Q: The target is the Nudix hydrolase domain of NudL from Yersinia enterocolitica: SHHAAVLIPIVCRPEPTLLLTRRSDHLRKHAGQVAFPGGKADPQDSSLIETALREAEEEVAIPASAVHVLGQLAPLDSSSGFQVTPIVGLVPDNITFHGNEEEVAGLFEIPLYEALRLSRYYWLDIHRGGVN

The starting design is a 76-residue minibinder: SKQEKATRKMAETVLKSVENGEENNASKLAEELQKVMKEYGADDELIYVIFILLAVYLVYPREKKKEKLKELLEEL

Predicted starting complex, target first:
Amino acid sequence: SHHAAVLIPIVCRPEPTLLLTRRSDHLRKHAGQVAFPGGKADPQDSSLIETALREAEEEVAIPASAVHVLGQLAPLDSSSGFQVTPIVGLVPDNITFHGNEEEVAGLFEIPLYEALRLSRYYWLDIHRGGVN
Amino acid sequence: SKQEKATRKMAETVLKSVENGEENNASKLAEELQKVMKEYGADDELIYVIFILLAVYLVYPREKKKEKLKELLEEL
Repeated sequence: SHHAAVLIPIVCRPEPTLLLTRRSDHLRKHAGQVAFPGGKADPQDSSLIETALREAEEEVAIPASAVHVLGQLAPLDSSSGFQVTPIVGLVPDNITFHGNEEEVAGLFEIPLYEALRLSRYYWLDIHRGGVN
Repeated sequence: SKQEKATRKMAETVLKSVENGEENNASKLAEELQKVMKEYGADDELIYVIFILLAVYLVYPREKKKEKLKELLEEL
């Protein structure tokens, strides 16, 4: 299978938040779906950490040098046939995020504890931007 | 629902790991959560649940992660 990495970006606000993307409507599958920044490993990447940071910088404008990596976690098998390696990283609260129009329709932050609650009941609400 | 049942089992798995003082090895926990996901019919939305639970496990102090997980489970 192919390797991908995602950044789980924890923004260091007084209450920690997750930075999430909404996928562009131009994508054939998963249009509008909520996702962490990330993508396929590139042969030039020296590690899956580099993959996650490169993709996050391209997609949401977090400078790779600004991220404090807490850990690389065990890969997970996705339904698409990729192994996805999660990289957990801390992002300073002074970064201005900007979405790449080609890849994301929008960016949003949700407090970490709220993401936990919503993942139980209202994942579709997060996915659809709260419209239900 | 299947997703709600899977989420409950995953949260219980994480809480047990925290309460037992088991290894602070998030990669082992991720493997265990993946097994739960596969048990309940693998779905990309469940992968995001795993990511959120792992973020909670890594970011919060031990007592706070227990508090948040117990609050979640009480509502299930």

How does it sit?

A: Every structure and binding outcome here comes from computation, not experiment. Binder helix 3 lies across a hydrophobic surface, with F51 in a pocket of target V6, I8, F36, L76 and P86. Helix 2 meets target L76 and D77, while helix 4 reaches target Y113, L116 and R117. Each round makes swaps in the parent, the best binder so far.

Q: K38 in helix 2 forms a salt bridge with target D77, and K68 in helix 4 touches target Y113. Would K38R + K68W be a stronger or weaker candidate?

A: Much stronger, by prediction, so it becomes the parent. R38 keeps the bridge, while W68 covers target Y113 and L116 and hydrogen-bonds to the Y113 backbone. The indole plausibly buries more hydrophobic surface, though either swap could contribute.

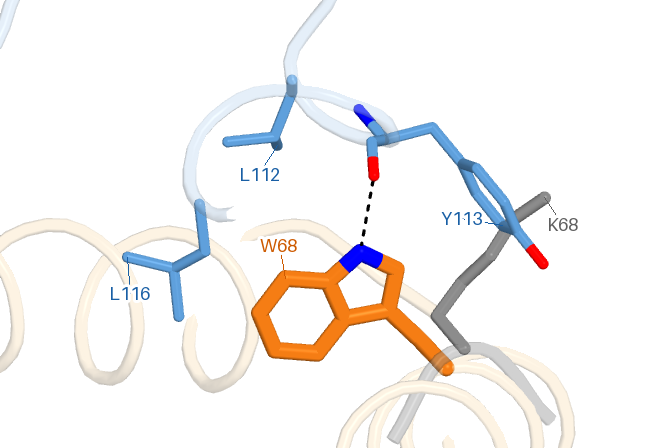
K68W, with the old side chain gray, the new one orange, and target L112, Y113 and L116 blue. Throughout, dashed lines are the polar contacts of just the one model drawn; the text follows the consensus of the predictions, so the two can differ.

Q: In helix 3, E45 grazes target H127, and I52 contacts target F36, A115 and L116. Does E45V + I52L weaken binding?

A: Yes, predicted binding falls sharply. V45 reaches target L124 and R128, but L52 retains only L116, and the bridge to target D77 disappears. Isoleucine's branching may fit this spot better.

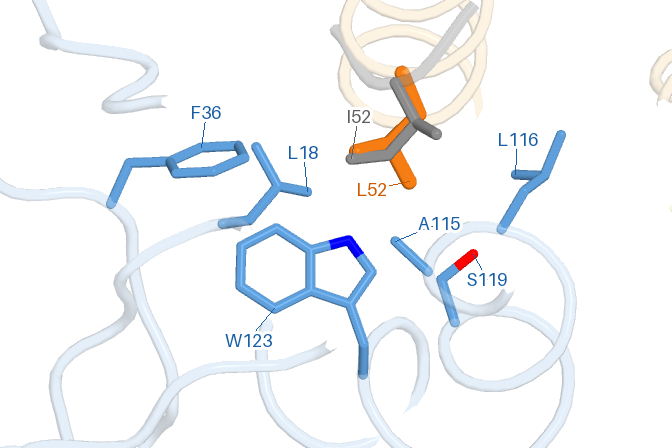
I52L beside target F36, A115 and L116.

Q: A26 in helix 2 skims target L73, and Y48 in helix 3 rests against target F36 and L116. How would A26I + Y48T change engagement?

A: It greatly weakens modelled engagement. I26 meets target L73 and T48 meets target W123, but binder Q34 and R38 lose their polar links to target D77. Added bulk at 26 may displace helix 2.

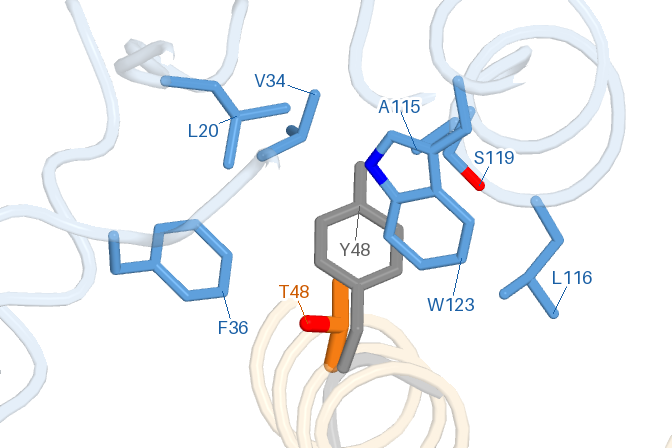
Y48T near target F36, L116 and W123.

Q: Q34 in helix 2 touches target L76 and hydrogen-bonds to the P75 and D77 backbone. Tell me whether Q34N + Y48F, which also removes that tyrosine's hydroxyl, affects binding.

A: It seems to: predicted binding weakens. N34 bonds to both backbone and side chain of target D77, and F48 contacts target L20, V34, F36 and W123. Lost polar links to target S79 and R117 may outweigh that packing.

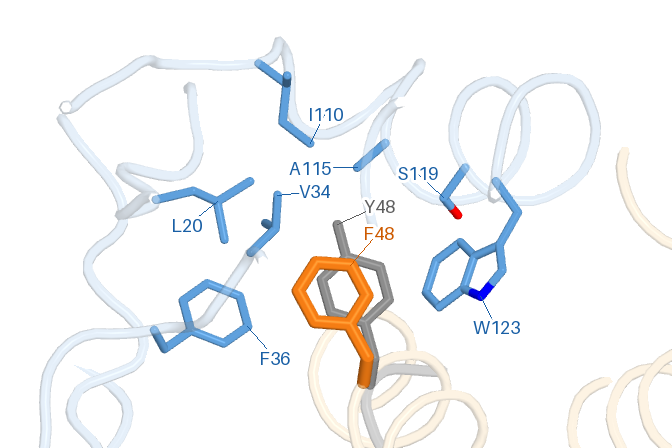
Y48F among target L20, V34, F36 and W123.

Q: I need a binder at least as good as the parent. Does F51W + W68A, changing the pocket residue and the ring over target Y113 and L116, clear that bar?

A: No, it is predicted to fall far short. W51 keeps the pocket contacts and adds target V84, while A68 hardly reaches target L116. Losing the ring at 68 is a likely cost, though W51 could also crowd the pocket.

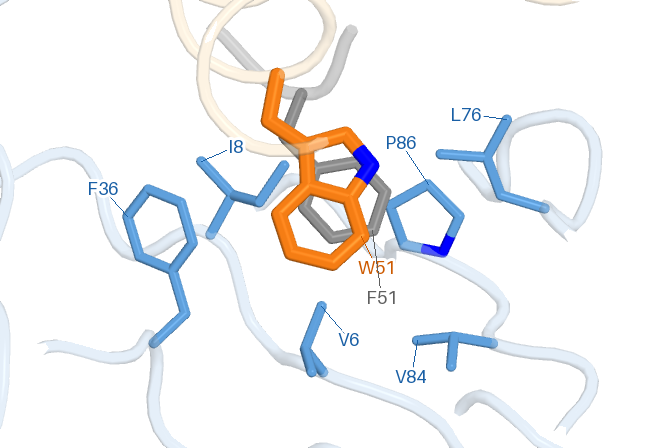
F51W amid target V6, I8, F36, L76, V84 and P86.

Q: Predict the consequence of E45D + F51M, at the fringe by target H127 and in the pocket.

A: Probably no change in computed engagement, so the parent stays. D45 touches target A31 and hydrogen-bonds to target W123. M51 preserves the pocket contacts, suggesting that a flexible hydrophobic chain can replace the ring.

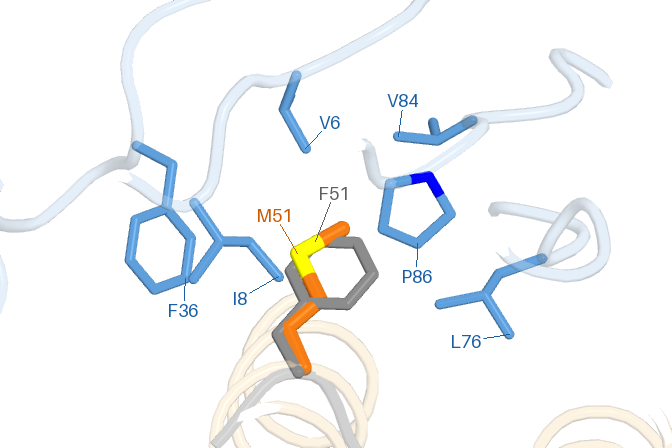
F51M with target V6, I8, F36, L76 and P86.

Q: E75 in helix 4 forms a salt bridge with target R117. Would F51Y + E75Q, which also changes the pocket ring, be stronger or weaker?

A: Neither; the prediction is about equivalent. Y51 keeps the same pocket partners, and Q75 still leans on target R117 without the bridge. That charge pair may be dispensable.

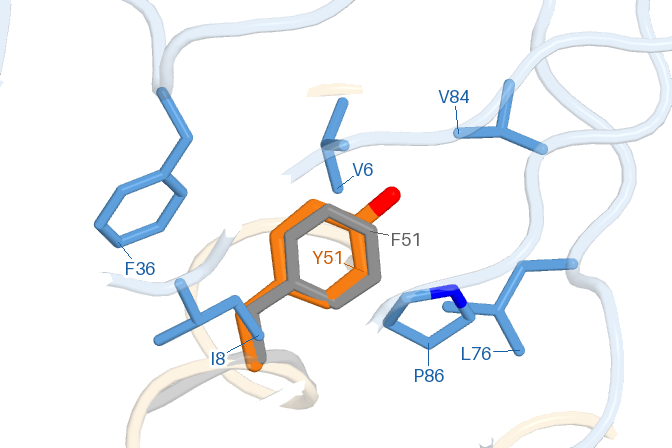
F51Y surrounded by target V6, I8, F36, L76 and P86.

Q: E4 in helix 1 has no lasting target contact, whereas W68 covers target Y113 and L116. Does E4D + W68F weaken binding?

A: No, predicted binding looks unaffected. D4 pairs with target R120, and F68 keeps the packing without the backbone hydrogen bond. Aromatic coverage may matter more than that bond, unless the new salt bridge compensates.

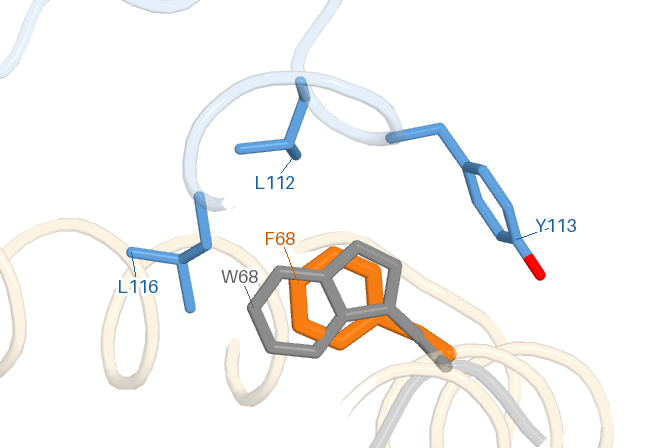
W68F against target L112, Y113 and L116.

Q: How would E45D + Y48P change engagement, given E45's slight contact with target H127 and Y48's hold on target F36 and L116?

A: It weakens predicted engagement. D45 meets target H127 and V131, while P48 touches target W123 and H127 instead of the tyrosine's partners. Proline lacks a backbone NH and may distort helix 3.

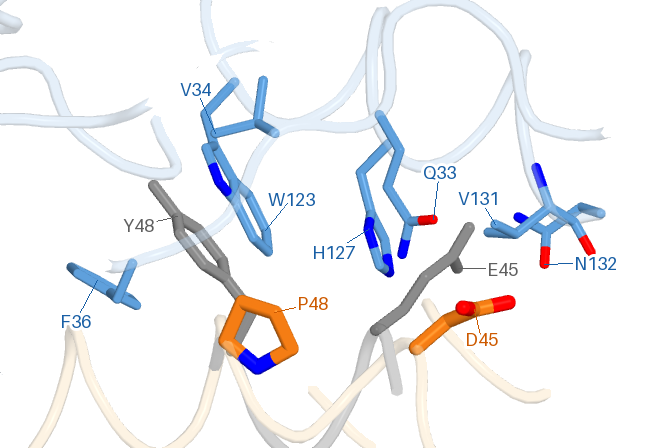
Y48P and E45D near target F36, W123, H127 and V131.

Q: A26 only brushes target L73, and the binder's terminal L76 only brushes target R120. Tell me whether A26I + L76Y affects binding.

A: It seems to: modelled binding probably weakens. I26 gains little, while Y76 touches target L118 and bonds to the target L116 backbone. The binder shifts and loses polar links to target P75 and D77, a possible cause.

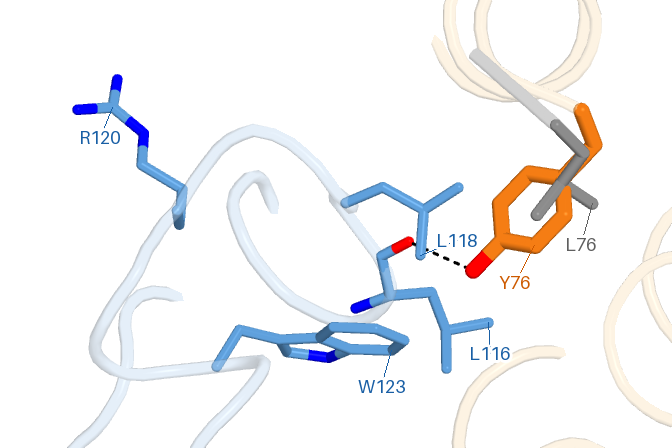
Binder L76Y beside target L116, L118 and R120.

Q: E71 in helix 4 hydrogen-bonds to target Y113. Is A26W + E71V, which also enlarges the alanine near target L73, at least as good as the parent?

A: No, it falls far short in the prediction. No reliable binding arrangement emerges, so contacts cannot explain it. Larger residues at 26 have repeatedly accompanied setbacks, hinting at limited room, but always alongside another swap.

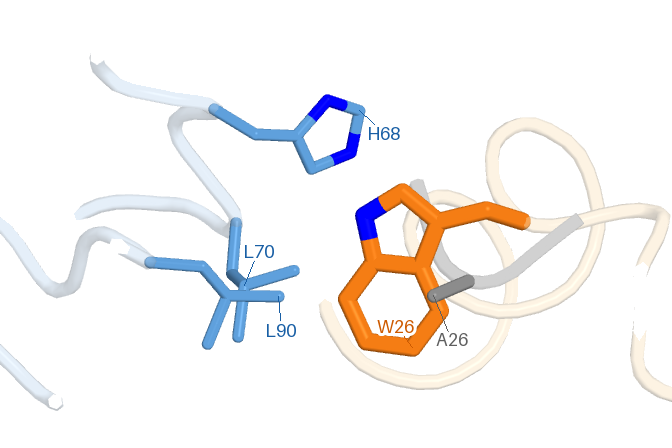
A26W with target H68, L70 and L90, the old binder overlaid on the new pose.

Q: Predict the consequence of E45W + F51I, again by target H127 and in the pocket.

A: Probably no change in modelled engagement. W45 contacts target L116, Y121 and R128, while I51 stays in the pocket but loses target V6. The added packing may offset that loss and a broken bridge to target D77.

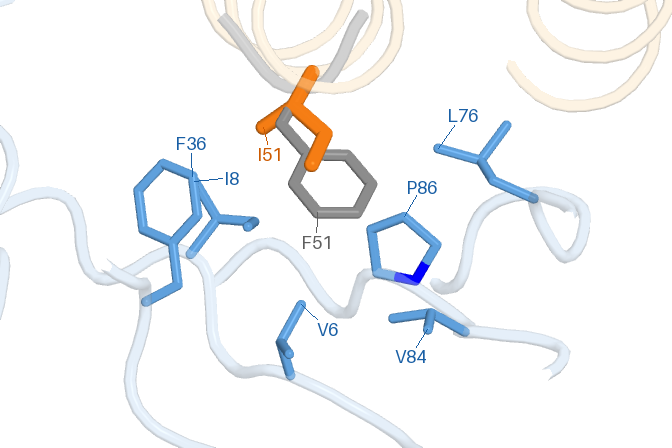
F51I among target V6, I8, F36, L76 and P86.

Q: Q34 bonds to the target backbone at P75 and D77, and E45 grazes target H127. Would Q34N + E45D be stronger or weaker?

A: Stronger, by prediction, and it becomes the parent. N34 bonds to both backbone and side chain of target D77, and D45 touches target W123. Binder A26 and S27 settle against target L73, so the shorter amide may draw helix 2 closer. Both swaps appear in earlier pairs without a gain, so context seems important.

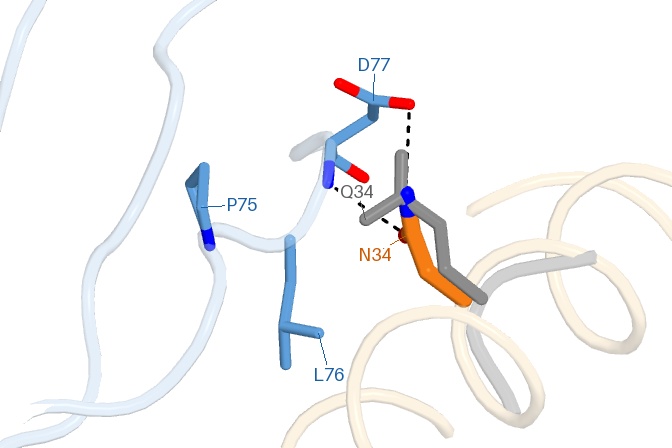
Q34N alongside target P75, L76 and D77.

Q: F51 still fills the pocket, and W68 still covers target Y113 and L116. Does F51Q + W68I weaken binding?

A: Yes, it is predicted to. Q51 loses target V6 and P86, and I68 retains only its packing against target Y113. Burying a polar amide and removing the aromatic cover could each be costly.

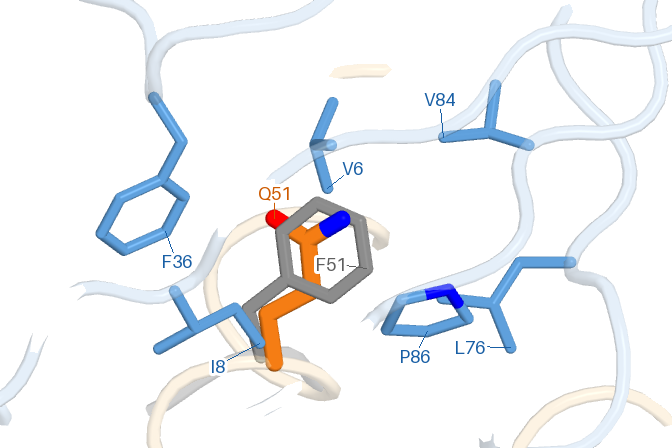
F51Q amid target V6, I8, F36, L76 and P86.

Q: D43, in the loop before helix 3, has no regular target partner. How would D43G + F51M, with methionine in the pocket, change engagement?

A: It leaves computed engagement about unchanged. G43 also makes no lasting contact, and M51 keeps the phenylalanine's partners. Again, the pocket appears not to require a ring.

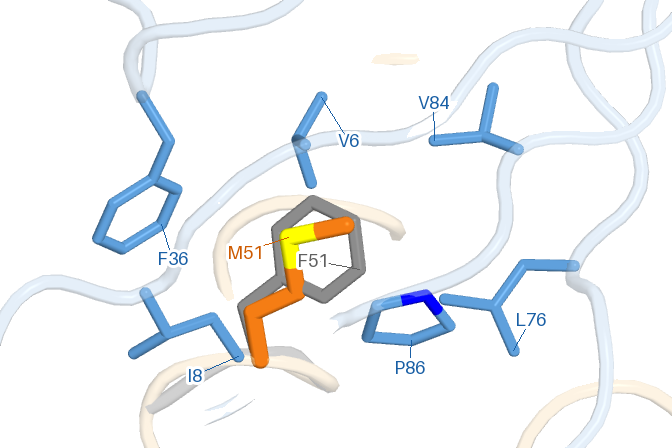
F51M beside target V6, I8, F36, L76 and P86.

Q: In helix 3, V56 touches target L112, and V59 touches target I10 and L112. Tell me whether V56I + V59I affects binding.

A: It seems to: predicted binding weakens greatly. The isoleucines keep the same partners, so local contacts don't explain it. Helix 2 loses contact with target L73 and A74, perhaps because the extra methyl groups wedge a snug interface apart.

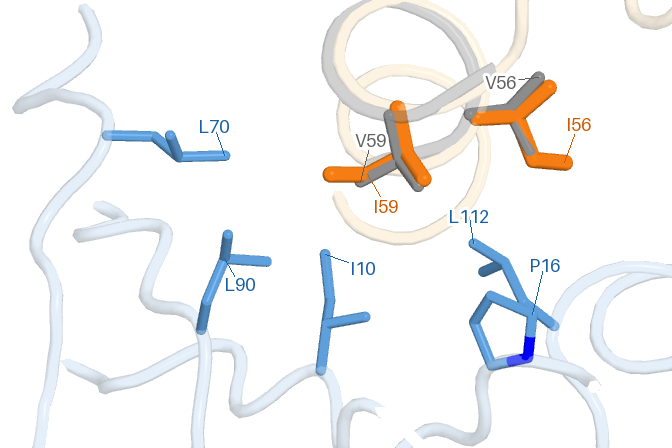
V56I and V59I near target I10, P16 and L112.

Q: D44 in helix 3 lightly touches target S79, and L72 in helix 4 rests on target L116. Does D44S + L72Y at least match the parent?

A: No, it is expected to fall far short, and there is no dependable pose to interpret. Tyrosine may be too bulky at 72, or the aspartate may matter more than its light contact suggests.

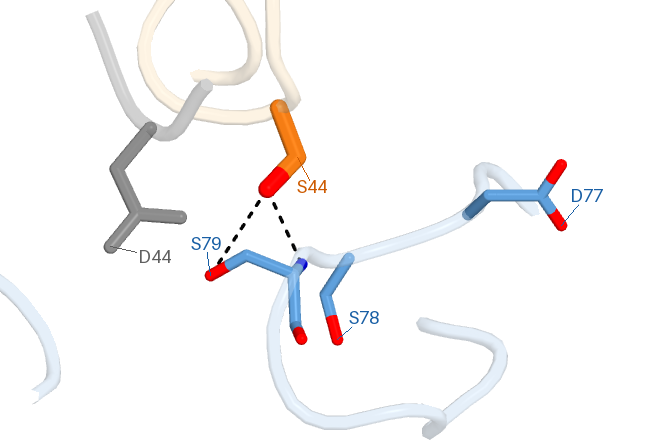
D44S with target D77, S78 and S79, the old binder overlaid on the new pose.

Q: Y48 now contacts target L20, F36, L116 and S119, near F51 in the pocket. Predict the consequence of Y48E + F51L.

A: Stronger engagement is predicted, making this the parent. E48 touches target A35, L51 keeps the pocket contacts, and binder I52 gains target L18. Binder D44 also settles against target S78 and S79. Smaller side chains may seat helix 3 better, though size alone cannot explain it, given the rounds with threonine and proline at 48.

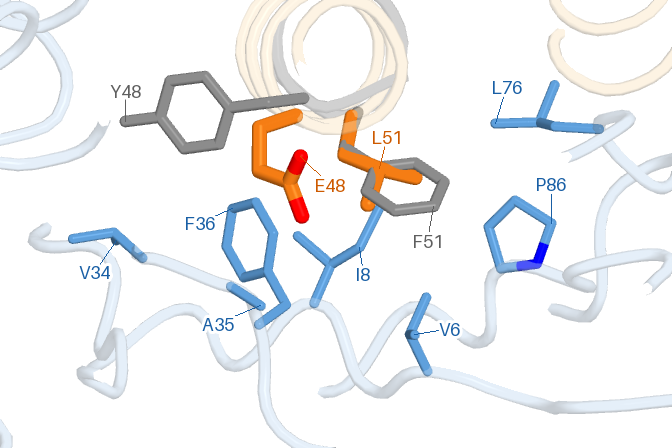
Y48E and F51L with target V6, I8, A35, F36, L76 and P86.

Q: With L51 in the pocket and L72 on target L116, would L51M + L72F be stronger or weaker?

A: Much weaker, by prediction. Both residues keep their partners, but contacts with target L73 and S78 are lost elsewhere. Methionine's earlier tolerance points toward bulk at 72, although neither swap is isolated.

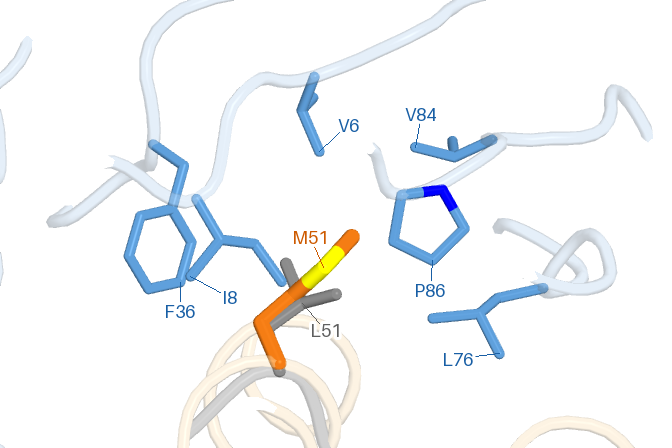
L51M among target V6, I8, F36, L76 and P86.

Q: Which design is best overall?

A: The one carrying Q34N + K38R + E45D + Y48E + F51L + K68W. It has a confidently modelled interface and is predicted to bind far better than the start: SKQEKATRKMAETVLKSVENGEENNASKLAEELNKVMREYGADDDLIEVILILLAVYLVYPREKKKEWLKELLEEL

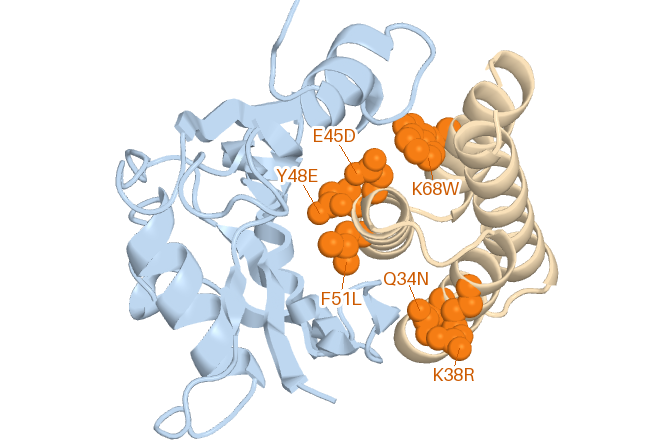
The final complex, with the target pale blue, the binder pale orange, and side chains that differ from the start as orange spheres.

Q: What does this target want from a binder?

A: The predictions favor a closely fitted hydrophobic face on helix 3. Position 51 needs a largely nonpolar side chain for the pocket around target I8 and F36, with leucine in the best design. I52, V56 and V59 continue that face, while 48 can be glutamate, at least alongside L51.

On one flank, they favor N34 and R38 making polar contacts with target D77. On the other, they favor an aromatic residue at 68 over target Y113 and L116, with leucine at 72.

Because the swaps come in pairs, the cautions are inferences: avoid extra bulk at 26, 56, 59 and 72, altered branching at 52, proline within helix 3, a polar amide at 51, and losing the ring at 68.